The target is a DUF6036 domain-containing protein from Pseudomonadota: MNREQLHALLGKAKARIAHAEFVIVGSLAILGAVKQPPNTMVTSIDVDAFLKNDPKRTGELAEALGQGSAFEDEFGYYLDPVSPNLPSFPEGWRGRLTLLDFGDVKAFFVDPNDVAVSKYIRGEDRDLRWLRAGLQAGLLDMTIIEHRIASAPALDGELDAARKRMARHKKRLKLA

The starting design is a 63-residue minibinder: SEAVYRKARENPEFAEYIREMVDYYVKRARRDGDPDITPEEMLERILTKSPSIVRRWFREYGQ

Co-folded model of the target and the binder:
């Protein structure tokens, strides 16, 4: 996925609801940091987002633009409404958003290192692939991730598991 | 723990937020090898073993 596809989806969303400001979370948040990230970081067809100023209404867009919608049937990607209560972003994440102003809509992207903290805690195989690609490309900073993960909400044992994943990546990628 | 229960009794919206968060953590724990965990057991686990989650609940609820 790319910025033009994201813009097209958000424009359709604005046309259906009285909101033009969106927060982009998940894998596609990397589009806020760089125009052309590695393809392995943007293979996702689900755009994880919420309405910045009325997040509870984001789910209203799911029929028209979500998984199984006519939009997905035509274009091959879709809006995935996400609660801003996603549990694993570190403290201060709301103050680190990157704005991309498309003119008609505004996209606010979660910082890639905050997304990385959440992905290390979840630790699914697709998360680990995204993390390796970002570290190899210099788009993620392991030192920042290590500092931030301490404030992320986690179940007992999850932080230890995440730190083991981080240590394995440091060793295999020869990071300092 | 008492602060969480007190706030939930006094604030129906906080109680709903806690239920949503507990349901999310139940799904995650079931993925990670506890298929039979109940919402009540998850809440007790969080309150006793996951202070970072409890701190987020109080920090984030009013935002």
């Amino acid at each position: 996925m790319n910025r033009e596809q994201l813009h097209a989806l958000l424009g359709k969303a604005k046309a259906r609801i009285a909101h033009a400001e969106f927060v982009i979370v998940g894998s596609l948040a990397i589009l806020g940091a760089v125009k052309q990230p590695p393809n392995t970081m943007v293979t996702s067809i689900d755009v994880d987002a919420f309405l910045k100023n009325d997040p509870k209404r984001t789910g209203e867009l799911a029929e028209a633009l979500g998984q199984g919608s006519a939009f997905e049937d035509e274009f091959g990607y879709y809006l995935d409404p996400v609660s801003p209560n996603l549990p694993s972003f570190p403290e201060g994440w709301r103050g680190r958003l990157t704005l991309l102003d498309f003119g008609d809509v505004k996209a606010f992207f979660v910082d890639p290192n905050d997304v990385a903290v959440s992905k290390y805690i979840r630790g699914e195989d697709r998360d680990l692939r995204w993390l390796r690609a970002g570290l190899q490309a210099g788009l993620l900073d392991m030192t920042i991730i290590e500092h931030r993960i301490a404030s992320a909400p986690a179940l007992d044992g999850e932080l230890d598991a995440a730190r083991k994943r981080m240590a394995r990546h440091k060793k295999r990628l020869k990071l300092a | 723990s008492e602060a969480v229960y007190r706030k939930a009794r006094e604030n129906p919206e906080f109680a709903e937020y806690i239920r949503e968060m507990v349901d999310y953590y139940v799904k995650r724990a079931r993925r990670d090898g506890d298929p039979d965990i109940t919402p009540e057991e998850m809440l007790e686990r969080i309150l006793t073993k996951s202070p970072s989650i409890v701190r987020r609940w109080f920090r984030e609820y009013g935002q």

The site is built mainly from two target loops. One includes S83, N85, L86 and P87. The other presents the nonpolar run P153, A154 and L155, followed by the acids D156 and E158. The binder's second, third and fourth helices meet this surface, with Y25, M42, I46 and I53 gathered around target L155 and charged side chains pairing nearby. Every structure and binding effect described here is a computational prediction, not a measurement. Each candidate carries substitutions in the binder and is compared with the incumbent, the best design so far.

Versus the starting design, A8L with M21A is predicted to bind far better. Position 8, in the first helix, has no stable contact with the target as either residue. In the second helix, M21 rests on target N85, whereas alanine only grazes L86. Binder E20 now hydrogen-bonds to target S83 and lies against L86, and binder E13 pairs with target K56, although binder R59 leaves target E91. The smaller side chain may let the helix settle differently, or leucine may stabilize the binder itself. Both substitutions carry forward.

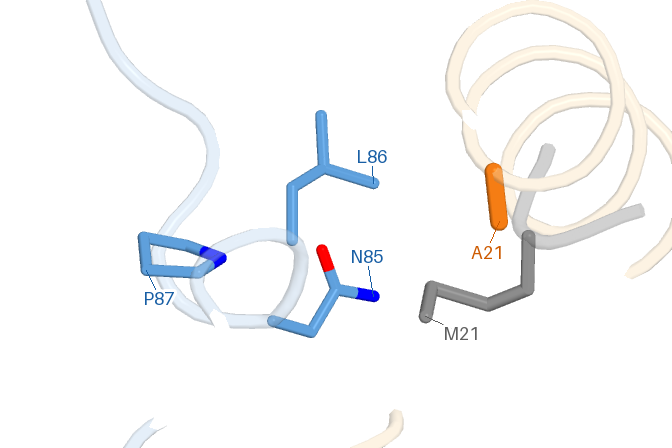
M21A beside target N85, L86 and P87, with the old side chain gray, the new one orange and target residues blue. These views use one predicted model apiece and draw its polar contacts as dashes; the discussion ignores those that don't recur across predictions.

The pair E20K and E60Y probably makes a much worse binder. Lysine gives up the hydrogen bond to target S83 and most of the contact with L86. Tyrosine, in the fourth helix, still touches target N85 but cannot keep the salt bridge to R94. Binder S50 and R56 also lose backbone hydrogen bonds to the target. Removing either well-placed carboxylate could explain the decline.

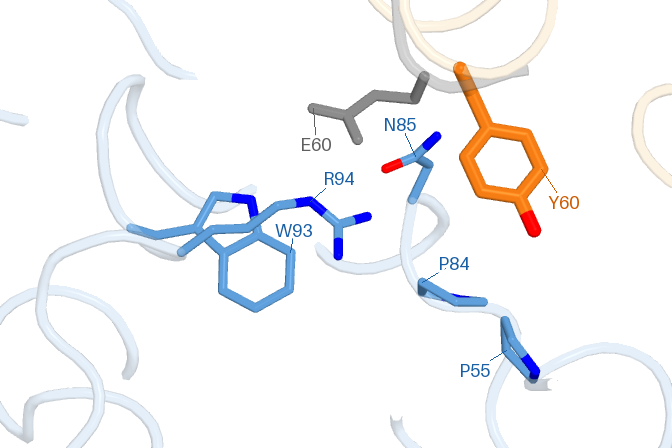
E60Y with target P55, P84, N85, W93 and R94.

For E13V with E20D, the prediction is impaired binding. Valine has no charge to offer target K56. Aspartate keeps the charge at position 20 but loses both S83 and L86 on the target, which suggests that the extra methylene of glutamate supplies necessary reach.

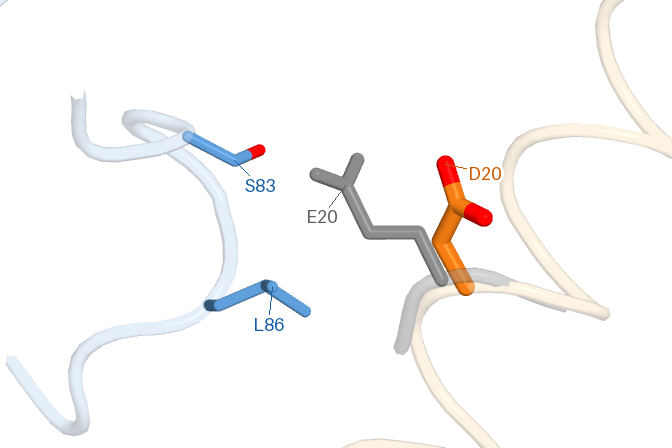
E20D with target S83 and L86.

With I53L and E60Q, the modelled complex weakens sharply, and the binder has no reliable placement. In the incumbent, I53 fits against target P153, A154 and L155, and E60 pairs with target R94. Leucine branches differently and glutamine is neutral, so these conservative changes may disturb shape and charge together.

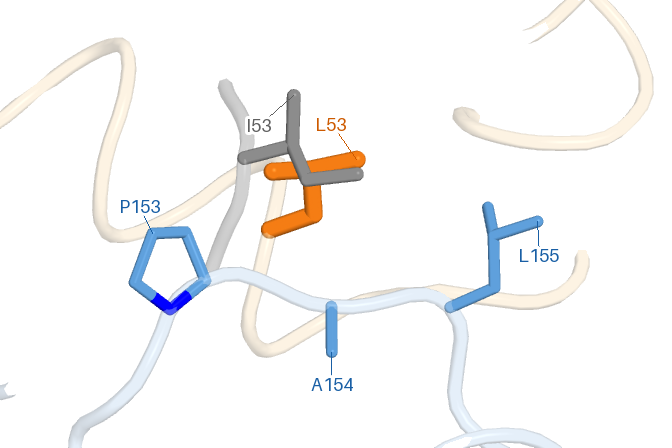
I53L with target P153, A154 and L155.

The variant combining R28Y, R45Y, K49H and S52V is computed to be a far weaker binder than the incumbent, and its position on the target is uncertain. The original R28 and R45 form salt bridges with target E158 and D156, K49 lies against D156, and S52 hydrogen-bonds to the backbone of target A154. Stripping positive charge beside an acidic loop is a plausible cause, as is losing the serine hydroxyl.

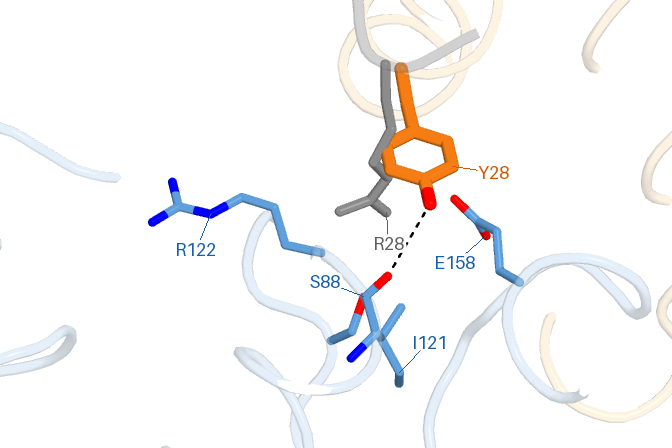
R28Y with target S88, I121, R122 and E158.

The binder bearing E13D, A21F, R28Y and K49N is expected to engage the target much less tightly than the incumbent does. No dependable arrangement emerges. The substitutions shorten the partner of target K56, add a bulky ring near L86, and again remove basic residues facing E158 and D156. R28Y is shared with the previous candidate, but neither isolates it.

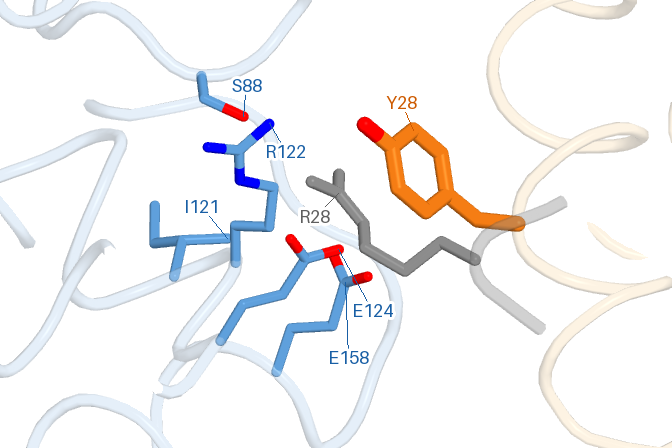
R28Y with target S88, I121, R122, E124 and E158.

Versus the incumbent, the set V4L, N11D, E13A and A21Q is predicted to bind far worse. Positions 4 and 11 stay clear of the target. Glutamine gains a hydrogen bond to the backbone of target N85, but alanine forfeits the salt bridge to target K56. Binder E20 slips off target L86, and binder R31 and R56 lose backbone hydrogen bonds to target R122 and L86. The new bond apparently does not repay these losses.

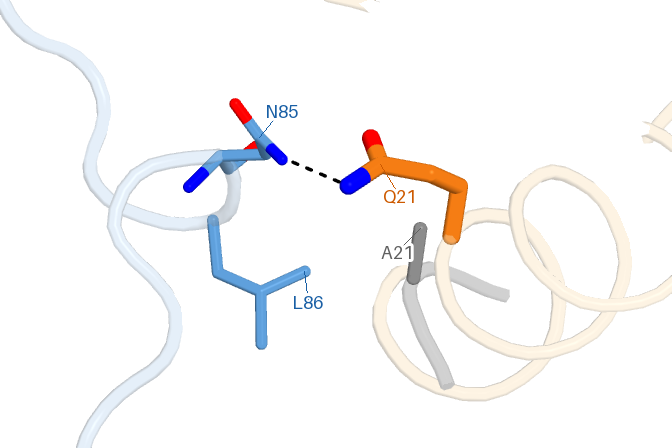
A21Q with target N85 and L86.

Together, Y24L, I46V, I53K and Q63M probably make a much worse binder, one the model cannot place with confidence. In the incumbent, Y24 covers target L86, while I46 and I53 both meet target L155 and the terminal Q63 has no lasting contact. Shrinking nonpolar contacts and putting a charge against the hydrophobic patch are both likely to be costly.

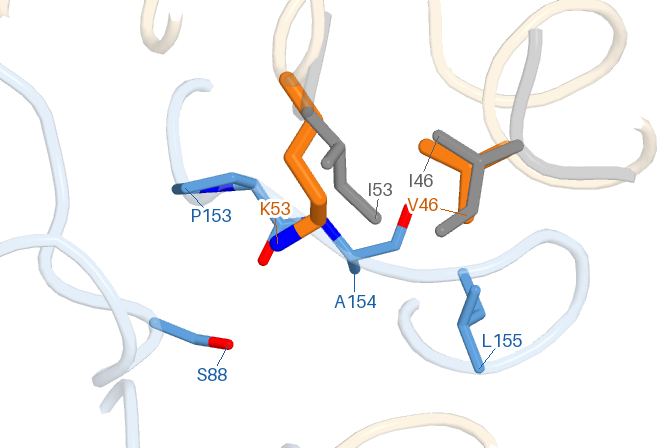
I53K and I46V, laid onto the earlier design's pose, with target S88, P153, A154 and L155.

For E20K with I53V, the forecast is a large impairment. Lysine makes no stable contact where glutamate held target S83 and L86. Valine, one carbon smaller than isoleucine, keeps target P153 and A154 but no longer reaches L155. Binder S50 picks up contact with that leucine, yet binder R45 loses its salt bridge to target D156, and binder R56 its bond to the L86 backbone. Both target loops seem less well held.

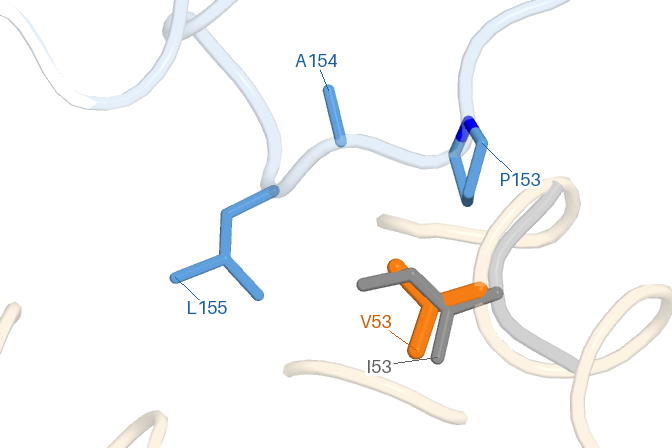
I53V with target P153, A154 and L155.

With R56T and Q63D, the modelled complex stays about as strong as before. Binder R56 reaches across to hydrogen-bond with the backbone of target N85, L86 and P87, whereas threonine retains only the contact with P153. Position 63 remains free. The arginine's network therefore appears dispensable here, unless the added aspartate compensates indirectly. The incumbent is retained.

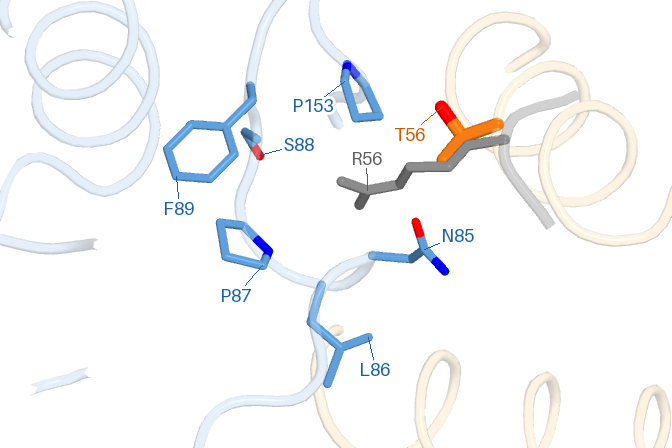
R56T with target N85, L86, P87, S88, F89 and P153.

The R45K and I53S variant is computed to be a far weaker binder, with no trustworthy docked position. Lysine preserves the charge that faces target D156, though with less reach than arginine. Serine is small and polar where isoleucine covered target P153, A154 and L155. That is the more drastic chemical change and the likelier cause, though it is not tested alone.

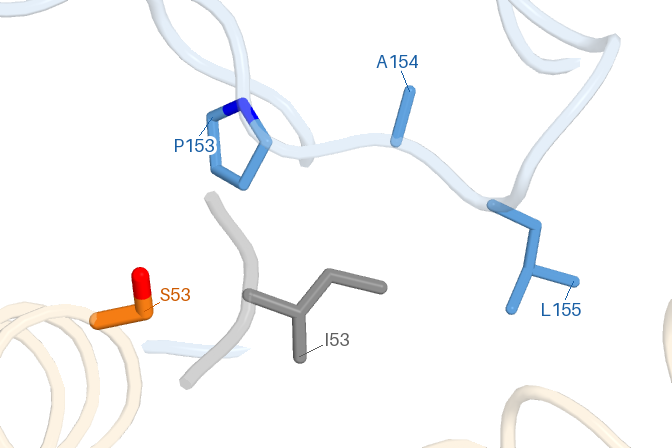
I53S, laid onto the earlier design's pose, with target P153, A154 and L155.

The binder bearing E13R and Y25V is expected to hold the target much less tightly, and its placement is unresolved. Arginine puts a positive charge where glutamate paired with target K56. Valine removes the broad ring that lay on target L155. Repulsion, lost packing or both may be responsible.

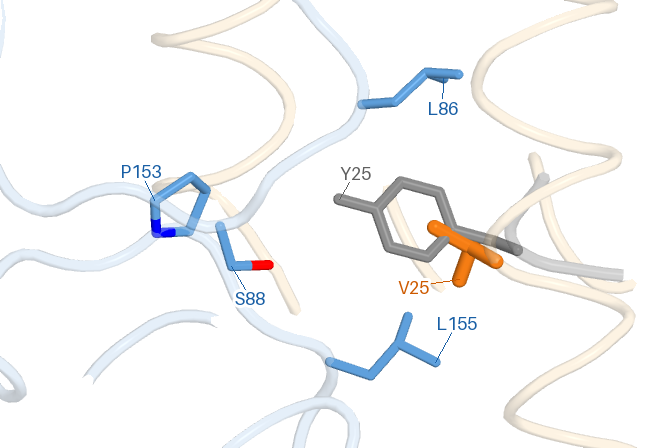
Y25V with target L86, S88, P153 and L155.

Versus the incumbent, A21M with Y61Q is predicted to bind better. The restored methionine lies on target N85 again, while position 61 has no stable target contact before or after. Binder E20 adds a hydrogen bond to N85, and binder Y25 gains one to target E158. Binder E16 takes over from E13 as the partner of target K56. Binder D32 is no longer close to the like charge of E158, though binder R31 loses its bond to the target R122 backbone. Both substitutions carry forward. The result hints that the earlier gain owed more to A8L than to M21A, although neither is isolated.

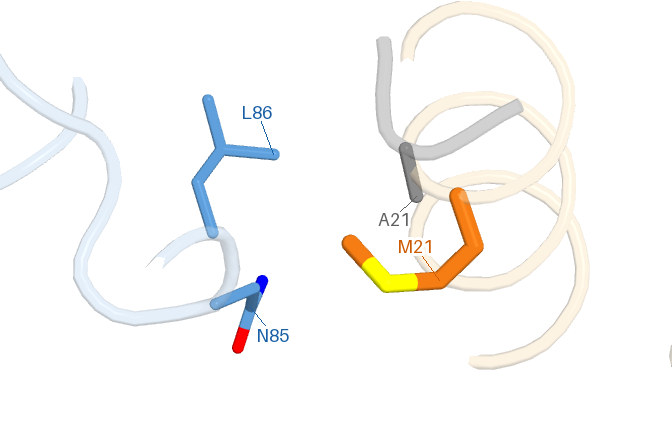
A21M with target N85 and L86.

The combination of R31L, K49I, I53A and R59A probably gives a much worse binder, for which no convincing complex is found. It removes basic side chains facing target E124, D156 and E91, and cuts the isoleucine on the P153 to L155 patch down to a methyl group. The predicted loss could arise at any of these places.

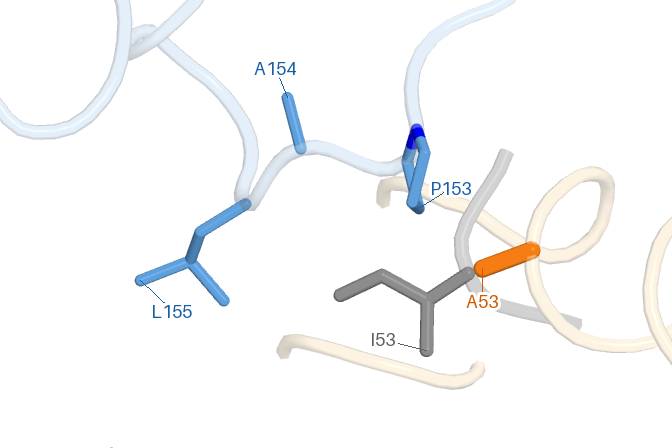
I53A, laid onto the earlier design's pose, with target P153, A154 and L155.

For Y17M, E20A, R28V and R56D, the prediction is severe impairment, with the binding geometry left in doubt. Binder Y17, E20 and R56 all meet target N85 in the incumbent, and R28 pairs with target E158. Since threonine was tolerated at binder position 56, losing that arginine is an unlikely explanation by itself. Aspartate may, however, sit poorly near backbone carbonyls, and the other changes remove further support.

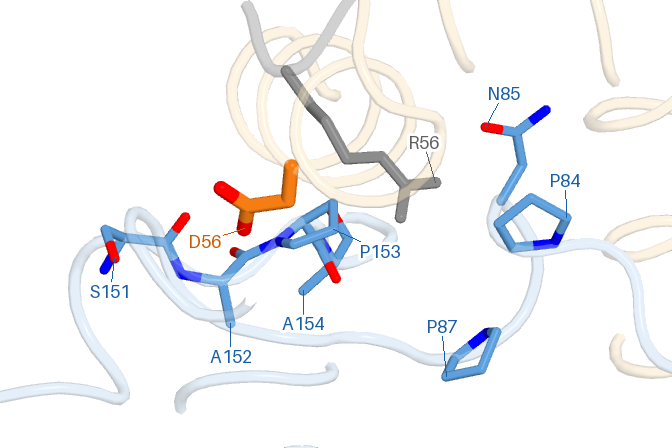
R56D, laid onto the earlier design's pose, with target P84, N85, P87, S151, A152, P153 and A154.

With K7Y, D34N, R59Y and G62A, the modelled complex strengthens. Only position 59 touches the target, where tyrosine lies against E91 as arginine did. The contacts do not explain the gain. Alanine favors a helix more than glycine does and might steady the end of the fourth helix, but no single substitution can be credited. All four carry forward.

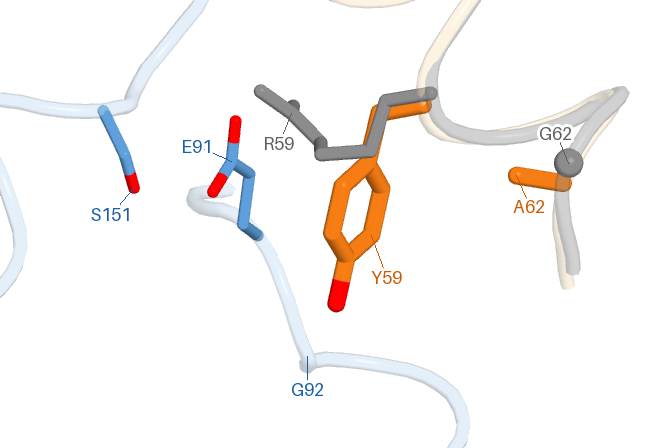
R59Y and G62A with target E91, G92 and S151.

The R56K and Y59R variant, set against this incumbent, is computed to be a weaker binder. The new lysine keeps target P153 but loses the backbone hydrogen bonds to N85 and P87. The restored arginine still meets target E91 and adds a bond to the S151 backbone, while binder E60 loses its salt bridge to target R94. Threonine shed the same backbone bonds without evident cost, so the lost tyrosine or salt bridge may matter more.

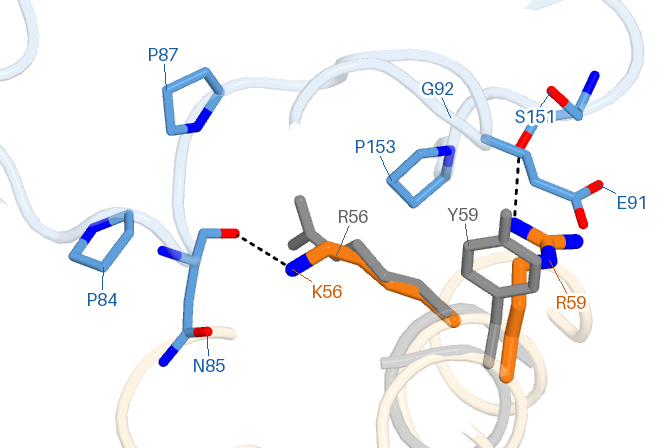
R56K and Y59R with target P84, N85, P87, E91, G92, S151 and P153.

The binder bearing E20R and E60P is expected to engage the target far less tightly, and it finds no well-defined position. Arginine replaces the carboxylate that accepts hydrogen bonds from target S83 and N85. Proline removes the partner of target R94 and is also liable to distort the fourth helix.

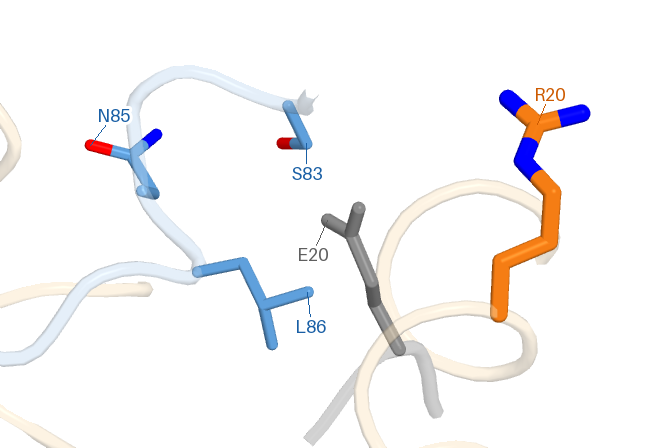
E20R with target S83, N85 and L86.

The best design overall differs from the start by K7Y, A8L, D34N, R59Y, Y61Q and G62A, and is predicted to bind far better, with a confidently modelled interface: SEAVYRYLRENPEFAEYIREMVDYYVKRARRDGNPDITPEEMLERILTKSPSIVRRWFYEQAQ

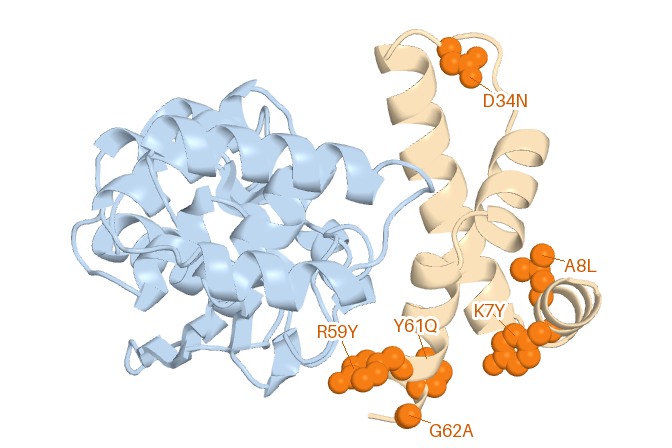
The whole final complex, with the target pale blue, the binder pale orange and side chains that differ from the start as orange spheres.

The predictions favor a binder that covers the target's P153 to L155 patch with close-fitting nonpolar side chains, namely I53 supported by Y25 and M42, while S50 and S52 hydrogen-bond to the adjoining backbone. On the other target loop they favor glutamate at binder position 20, long enough to reach S83 and N85, with binder Y17, M21 and Y24 resting on N85 and L86. Around these contacts, charges are complementary: binder R28, R31 and R45 meet target E158, E124 and D156, and binder E16 and E60 meet target K56 and R94. Binder position 56 tolerates threonine, and tyrosine is compatible with position 59.

Every candidate that replaces binder E20, I53 or E60 fares worse in the predictions, even with a close chemical relative, as does every one that replaces R28 or R45. These substitutions always come in combination, so their individual costs are uncertain. The pattern argues against shrinking, reshaping or charging the nonpolar contact, and against neutralizing or reversing the paired charges. The predicted gains come with those residues intact and with changes mostly outside the contact surface.